# Redesigning a minibinder for an Actinomycetes protein

The target is a predicted transcriptional regulator from Actinomycetes.

Target sequence: MRTAPSVTPALSPHDTHEHHDHPEVGPAHRDLIAQVLDTWSLQVLAELCDRPSRFNELRRAIPAVTQKSLTATLRRLERNGVVAREVVATRPVAVRYSITPLGKTFREPVDALLAWTTAHMADVEQAREAFDDATDAEHDVR

Starting binder: PTRAERLQAATDELNFLTAILSWVKKRIKVVKREIAEAGGHDPKLEKQLRDSQAAARFYQGLVNKAKRKVARLRQ

Here is the predicted structure of the unmutated complex.
């Protein structure tokens, strides 16, 4: 008389759902870090921290940005949950962008990084110069 | 690198430094408003204001230097 477990939990093919655990599906971490100091993202976020804005208002506030770059920047910020896009009229269509509560949390780390660079860039430049001098000395020894 | 490549790199640097300066200037505006809304003294906000004002002076100098470099490369 044999008692056998009747359950084999691993028979389901669903147990191999690597697609739900996409290690590459969410380079969101990498994309978000890259956006923190992106030229156009910083200027867009600076404007939206002050006030919600429409596309052409952002273009006027950021004269160096092209329409293509601003569109791409806003799309990335919206996709990352940092900026919200809202249709506020339909005749004609009007869209307004605003910083989200999540987007506001970026203010502290950006401010801290810029305070650090302001306080320490002289030390960084000194270290860079020392490295460059040592490299030149290595070439001269040859 | 070609002159065109040097001009593009200098322009990218100017745009980046301009973004930092713009961020810092807007932060100063917002922090001043937050201090006023708090009814006066808030040591954390006051430190943040001082830090942002120092950053604004520092990055304004860098922006000015980058503008001169771009102007020289444009002839």
């Amino acid at each position: 008389m044999r008692t056998a477990p009747s359950v084999t939990p691993a028979l389901s093919p669903h147990d191999t759902h690597e697609h739900h655990d996409h290690p590459e599906v969410g380079p969101a971490h990498r994309d978000l870090i890259a956006q923190v100091l992106d030229t156009w993202s910083l200027q867009v976020l600076a404007e939206l921290c002050d006030r919600p804005s429409r596309f052409n208002e952002l273009r006027r506030a950021i004269p160096a940005v092209t329409q293509k770059s601003l569109t791409a920047t806003l799309r990335r910020l919206e996709r990352n949950g940092v900026v919200a896009r809202e249709v506020v009229a339909t005749r004609p269509v009007a869209v307004r962008y605003s910083i989200t509560p999540l987007g506001k949390t970026f203010r502290e780390p950006v401010d801290a990084l810029l305070a650090w660079t302001t306080a320490h860039m002289a030390d960084v430049e000194q270290a860079r110069e020392a490295f460059d001098d040592a490299t030149d000395a290595e070439h001269d020894v040859r | 690198p070609t002159r065109a490549e040097r001009l593009q790199a200098a322009t990218d640097e100017l745009n980046f430094l301009t973004a930092i300066l713009s961020w810092v200037k807007k932060r100063i505006k917002v922090v001043k408003r937050e201090i006023a809304e708090a009814g006066g003294h808030d040591p954390k906000l006051e430190k943040q204001l001082r830090d942002s004002q120092a950053a604004a002076r520092f990055y304004q100098g860098l922006v000015n230097k980058a503008k001169r470099k771009v102007a020289r490369l444009r002839q």

All structures and binding effects here are computed, not measured.

## W23K

Can lysine replace the binder's W23, which sits on helix 1 against target L42, L45, A46, R107, V110 and L114 and hydrogen-bonds to D111?

The predicted loss is large, and no reliable pose emerges. A charged lysine probably cannot cover this mostly hydrophobic patch as tryptophan does.

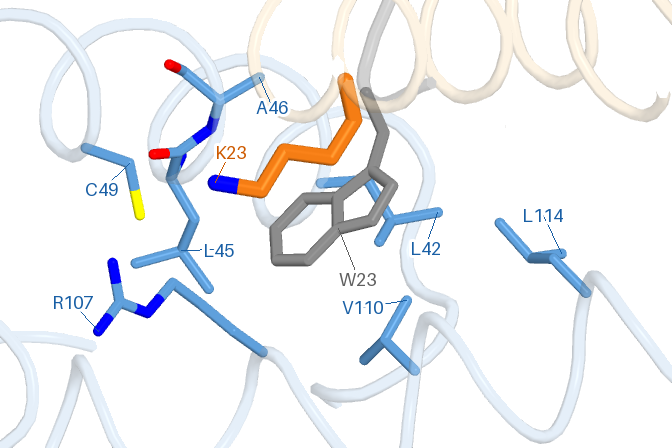
W23K laid onto the earlier pose, with the old side chain gray, the new one orange, and target residues including L42, L45 and V110 blue. Only one of the repeated predictions is pictured each time, with dashes for its possible hydrogen bonds; the discussion ignores those that don't recur across predictions.

## F16T + F58A

Binder F16 grazes target L37 and T39, while F58, on helix 2, rests on target T118 and M121. What if they become threonine and alanine?

The design ranks lower. T16 only brushes target T39, and A58 target T118. Lost hydrophobic surface may be responsible, though the two effects are entangled.

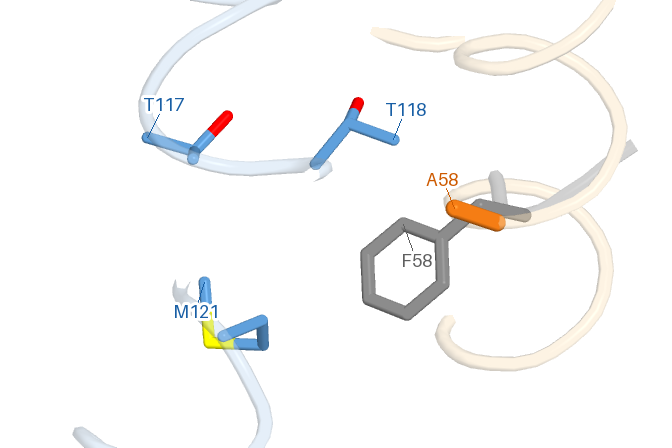
F58A beside target T117, T118 and M121.

## R27Y

Binder R27 lies against the target's like-charged R107 and forms a salt bridge with D111. How does tyrosine fare there?

The predicted effect is strongly negative, with no dependable pose. The salt bridge probably outweighs any repulsion between the arginines.

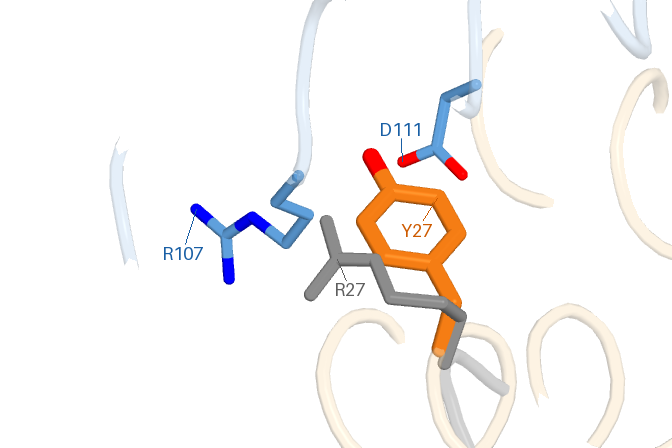
R27Y with target R107 and D111.

## Q48H + A54K

On binder helix 2, Q48 skims target D111 and A54 skims target T118. What do histidine and lysine bring?

They bring a predicted gain and are carried forward. H48 presses against target D111 and hydrogen-bonds to it, while K54 stays peripheral. That bond plausibly helps, though neither substitution is tested alone. Meanwhile, binder W23 loses target L114, and binder K44 its salt bridge to target E108.

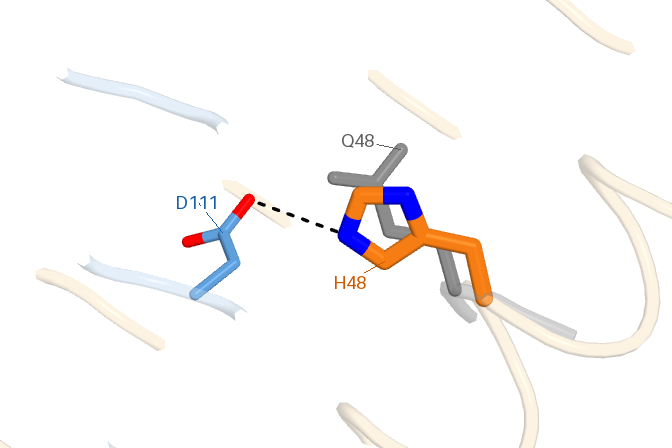
Q48H next to target D111.

## S22T

Binder S22 lightly touches target A46 and E47. Does threonine's extra methyl group matter?

This design ranks higher and becomes the running best. T22 only grazes target Q43 and A46, so the contacts leave the gain unexplained.

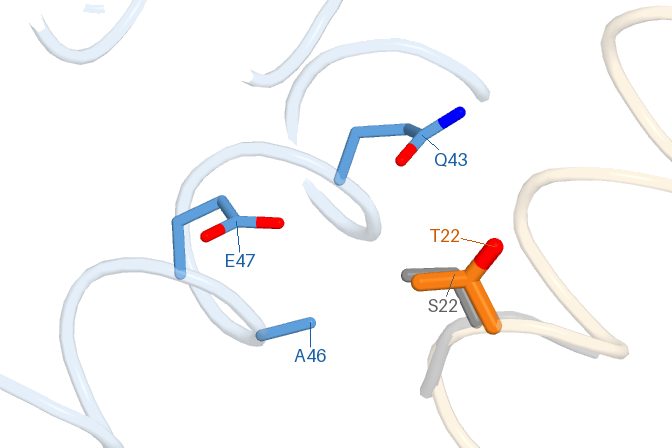
S22T near target Q43, A46 and E47.

## N15I + R27Y

Binder N15 leans on target W40, and R27 pairs with target D111. What happens with isoleucine and tyrosine in their places?

The pair is predicted to impair binding severely, and no trustworthy pose results. R27Y does the same alone, so this says little about isoleucine.

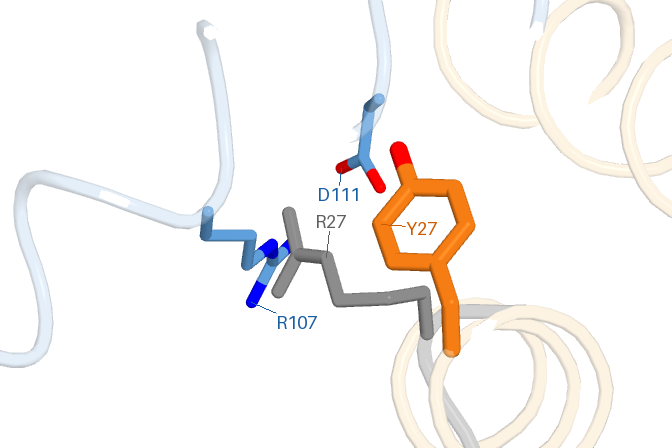
R27Y alongside target R107 and D111.

## K26A + R27P

Binder K26 touches target A46 and forms salt bridges with E47 and D50, while R27 bridges to target D111. Can alanine and proline serve instead?

The predicted effect is negative. A26 meets target C49 and P27 target R107, but the bridges vanish, as does binder H48's hold on target D111. Lost charge pairing is a likely cause, and proline may also strain the helix.

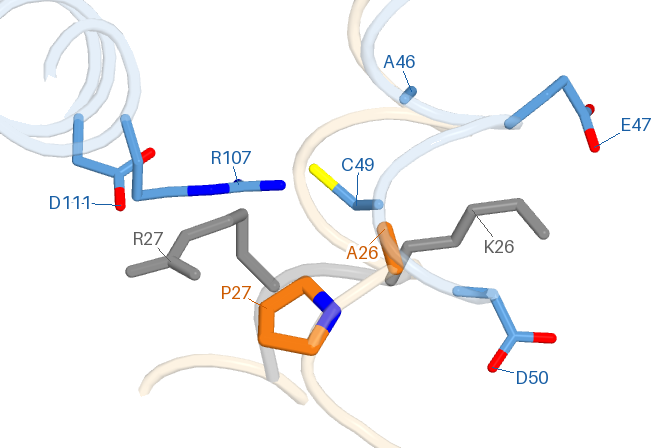
K26A + R27P with target residues including E47, D50 and D111.

## V24L

Binder V24 just reaches target L114. What does a longer leucine change?

The ranking is about the same, so valine stays. L24 does settle against target L114, but the closer contact apparently adds little.

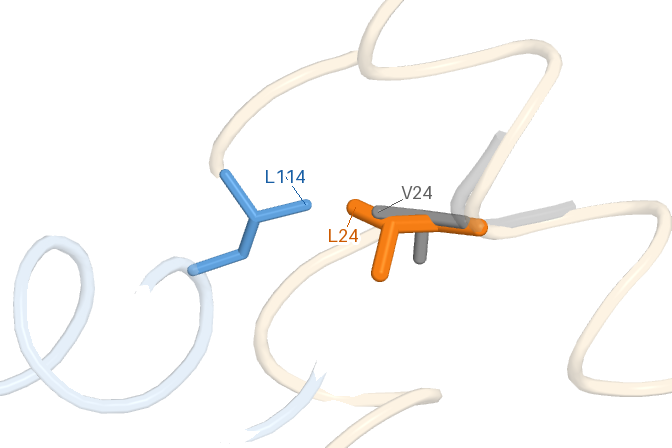
V24L beside target L114.

## A19G + Y59E

Binder A19 nestles against target T39 and Q43, while Y59 contacts target L114 and hydrogen-bonds to T117. How do glycine and glutamate compare?

They rank far lower. G19 merely skims target L42 and Q43, and E59 target T117. Both lose packing, and glycine tends to loosen helices, so either could be responsible.

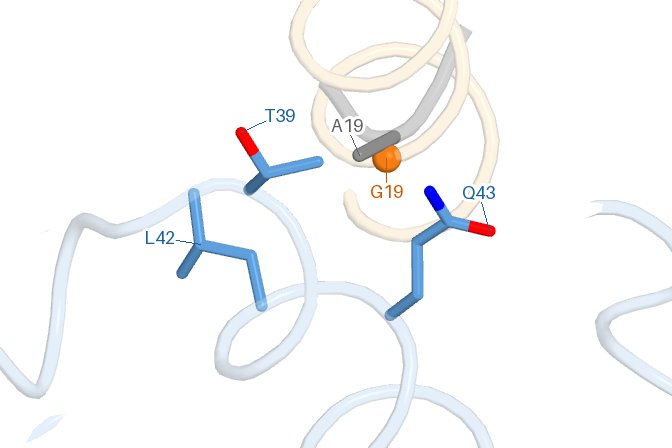
A19G facing target T39, L42 and Q43.

## V30M + L62E

Neither V30 nor L62 of the binder touches the target consistently. What comes of methionine and glutamate here?

The pair is predicted to improve binding and joins the running best. M30 reaches target C49 and R107, while E62 finds no steady partner. Methionine's long, flexible chain may usefully extend the interface, though its effect is not isolated.

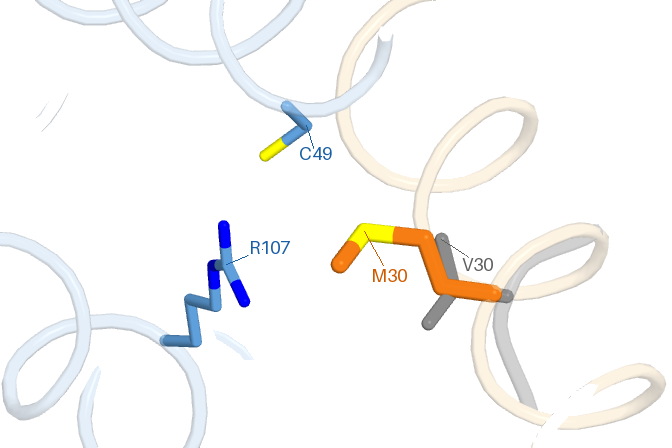
V30M with target C49 and R107.

## W23L + K26E

Binder W23 covers the target's hydrophobic patch, and K26 pairs with target E47 and D50. What if they become leucine and glutamate?

A large predicted loss follows, without a reliable pose. Leucine probably underfills the patch, and glutamate would face two like charges.

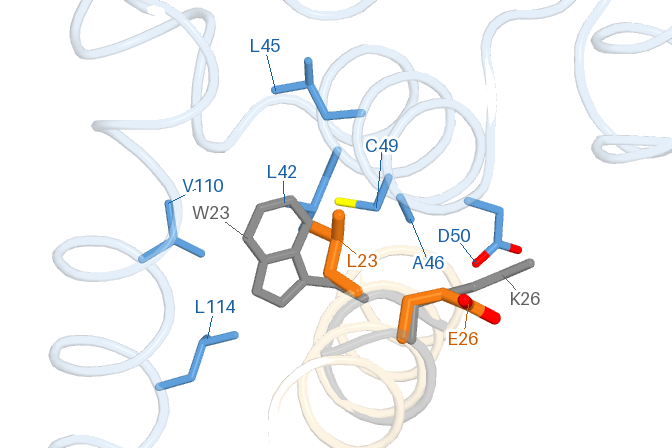
W23L + K26E laid onto the earlier pose, with target residues including L42, A46 and D50.

## F16Q

In the running best, binder F16 rests on target T39. Can polar glutamine take over?

It ranks lower. Q16 hardly reaches target T39, and binder K26 stops packing against target D50. The broad phenyl ring seems to fit this surface better.

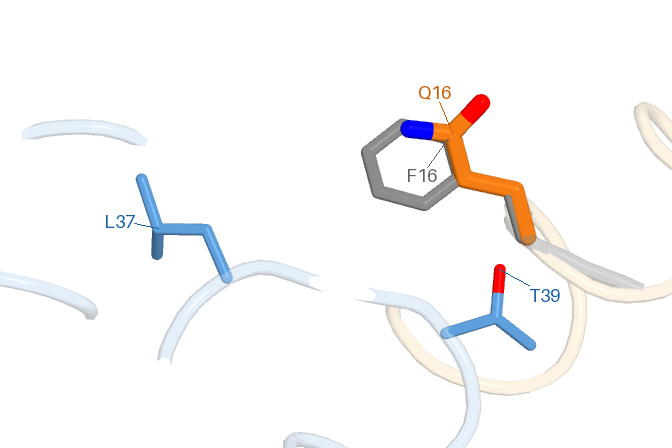
F16Q near target L37 and T39.

## F16M + K26L

Binder F16 contacts target T39, and K26 bridges to target E47 and D50. How do nonpolar methionine and leucine do?

The predicted effect is sharply negative. M16 lies against target D38 and T39, and L26 against target A46, C49 and D50. Packing may not make up for lysine's salt bridges, even though binder K29 now pairs with target D50. Binder H48 also loses its hydrogen bond.

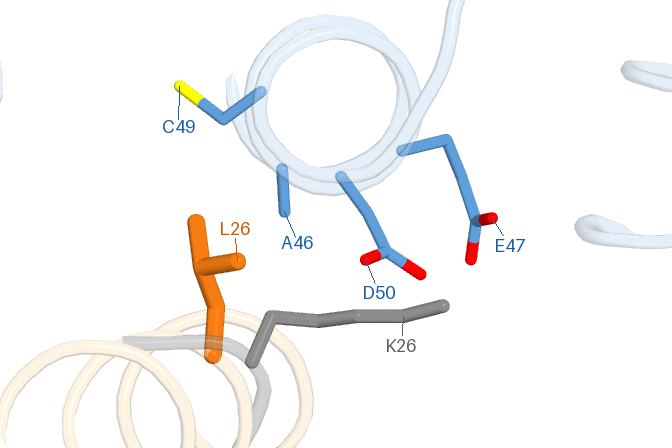
K26L among target A46, E47, C49 and D50.

## A9E + N15H

Binder A9 has no steady target contact, while N15 leans on target W40. What difference do glutamate and histidine make?

Predicted binding is essentially unchanged, and neither is kept. E9 remains unengaged, while H15 retains target W40 and adds A64 without evident benefit.

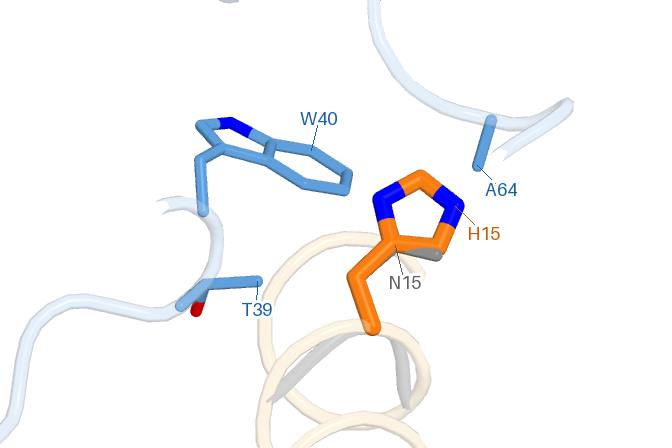
N15H with target T39, W40 and A64.

## T22W

Binder T22 brushes target Q43, A46 and E47. What about a much larger tryptophan?

The result is a predicted loss. W22 still only skims target Q43 and A46, so its bulk buys no packing, but the contacts do not explain the drop.

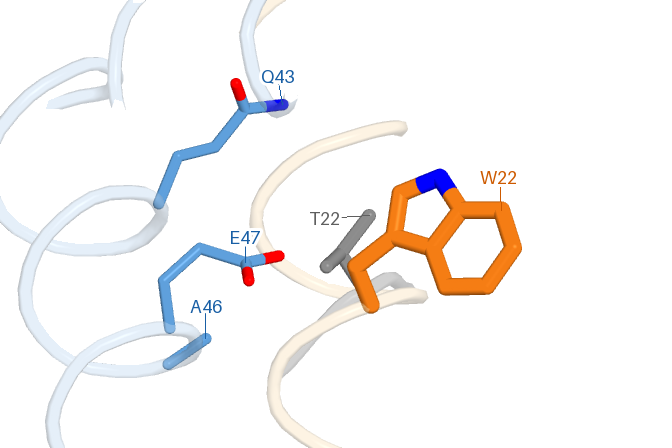
T22W beside target Q43, A46 and E47.

## F16T

Binder F16 sits on target T39. How does threonine do when it is the only substitution?

It is predicted to impair binding. T16 hydrogen-bonds to target T39, while binder M30 loses target R107. A small polar contact appears to be worth less here than the ring's packing.

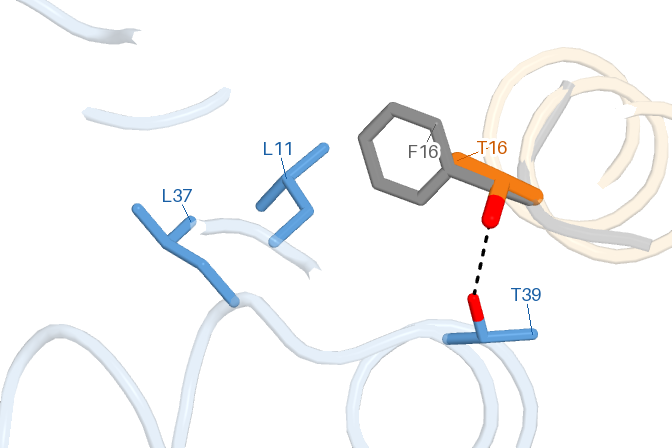
F16T near target L11, L37 and T39.

## W23L

Binder W23 spans target L42, L45, A46, R107 and V110 and hydrogen-bonds to D111. What does leucine do on its own?

The design ranks far lower. L23 touches target L42, A46 and L114 but cannot make the hydrogen bond, and binder H48 also lets go of target D111. Tryptophan's breadth and ring NH probably both matter.

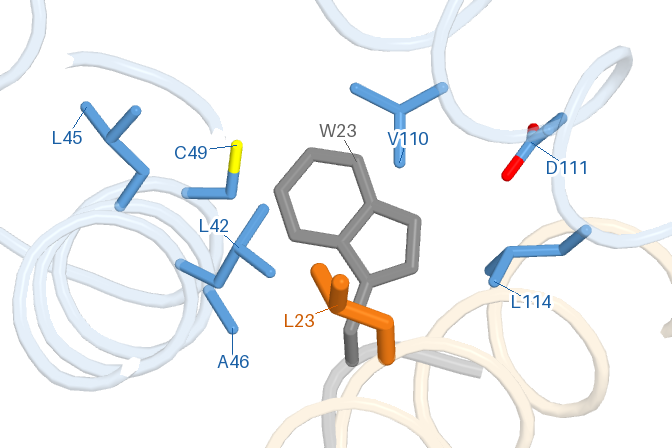
W23L with target residues including L42, A46, D111 and L114.

## F16V + D51L

Binder F16 lies against target T39, and D51 grazes target A115. What follows from valine and leucine?

The predicted loss is large. V16 scarcely meets target T39, and L51 has no steady contact. Binder M30 and Y59 also lose target R107 and L114, respectively. Losing the ring probably contributes, but D51L's share is unknown.

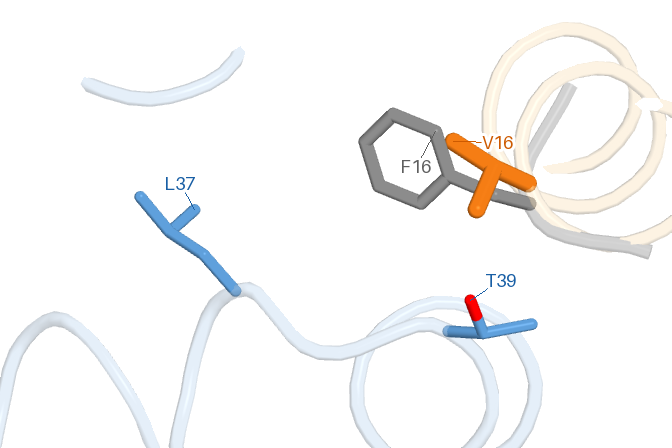
F16V beside target L37 and T39.

## S22T + V30M + Q48H + A54K + L62E

The best design overall carries these substitutions and ranks far higher than the start, with a confidently predicted interface.

Final binder: PTRAERLQAATDELNFLTAILTWVKKRIKMVKREIAEAGGHDPKLEKHLRDSQKAARFYQGEVNKAKRKVARLRQ

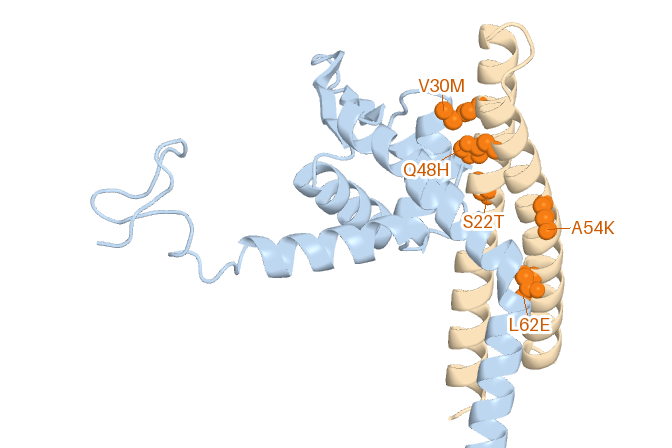
The final complex, with the target pale blue, the binder pale orange and the substituted side chains as orange spheres.

The predictions favor a binder built around W23, whose broad ring covers the target's hydrophobic patch and donates a hydrogen bond to D111. Positive side chains suit the nearby acids: binder K26 for target E47 and D50, and binder R27 for target D111.

Around this core, the favored binder has aromatic F16 and compact A19 against target T39, and aromatic F58 and Y59 along the target helix from L114 to M121. Threonine outranks both serine and tryptophan at binder position 22. Hydrogen-bonding H48 and long, nonpolar M30 look useful, although each arrives with a second substitution.

The predictions argue against shrinking W23, removing the positive charges at 26 and 27, or trading interface rings for smaller or polar side chains. An added contact, as with V24L, does not by itself ensure a predicted gain.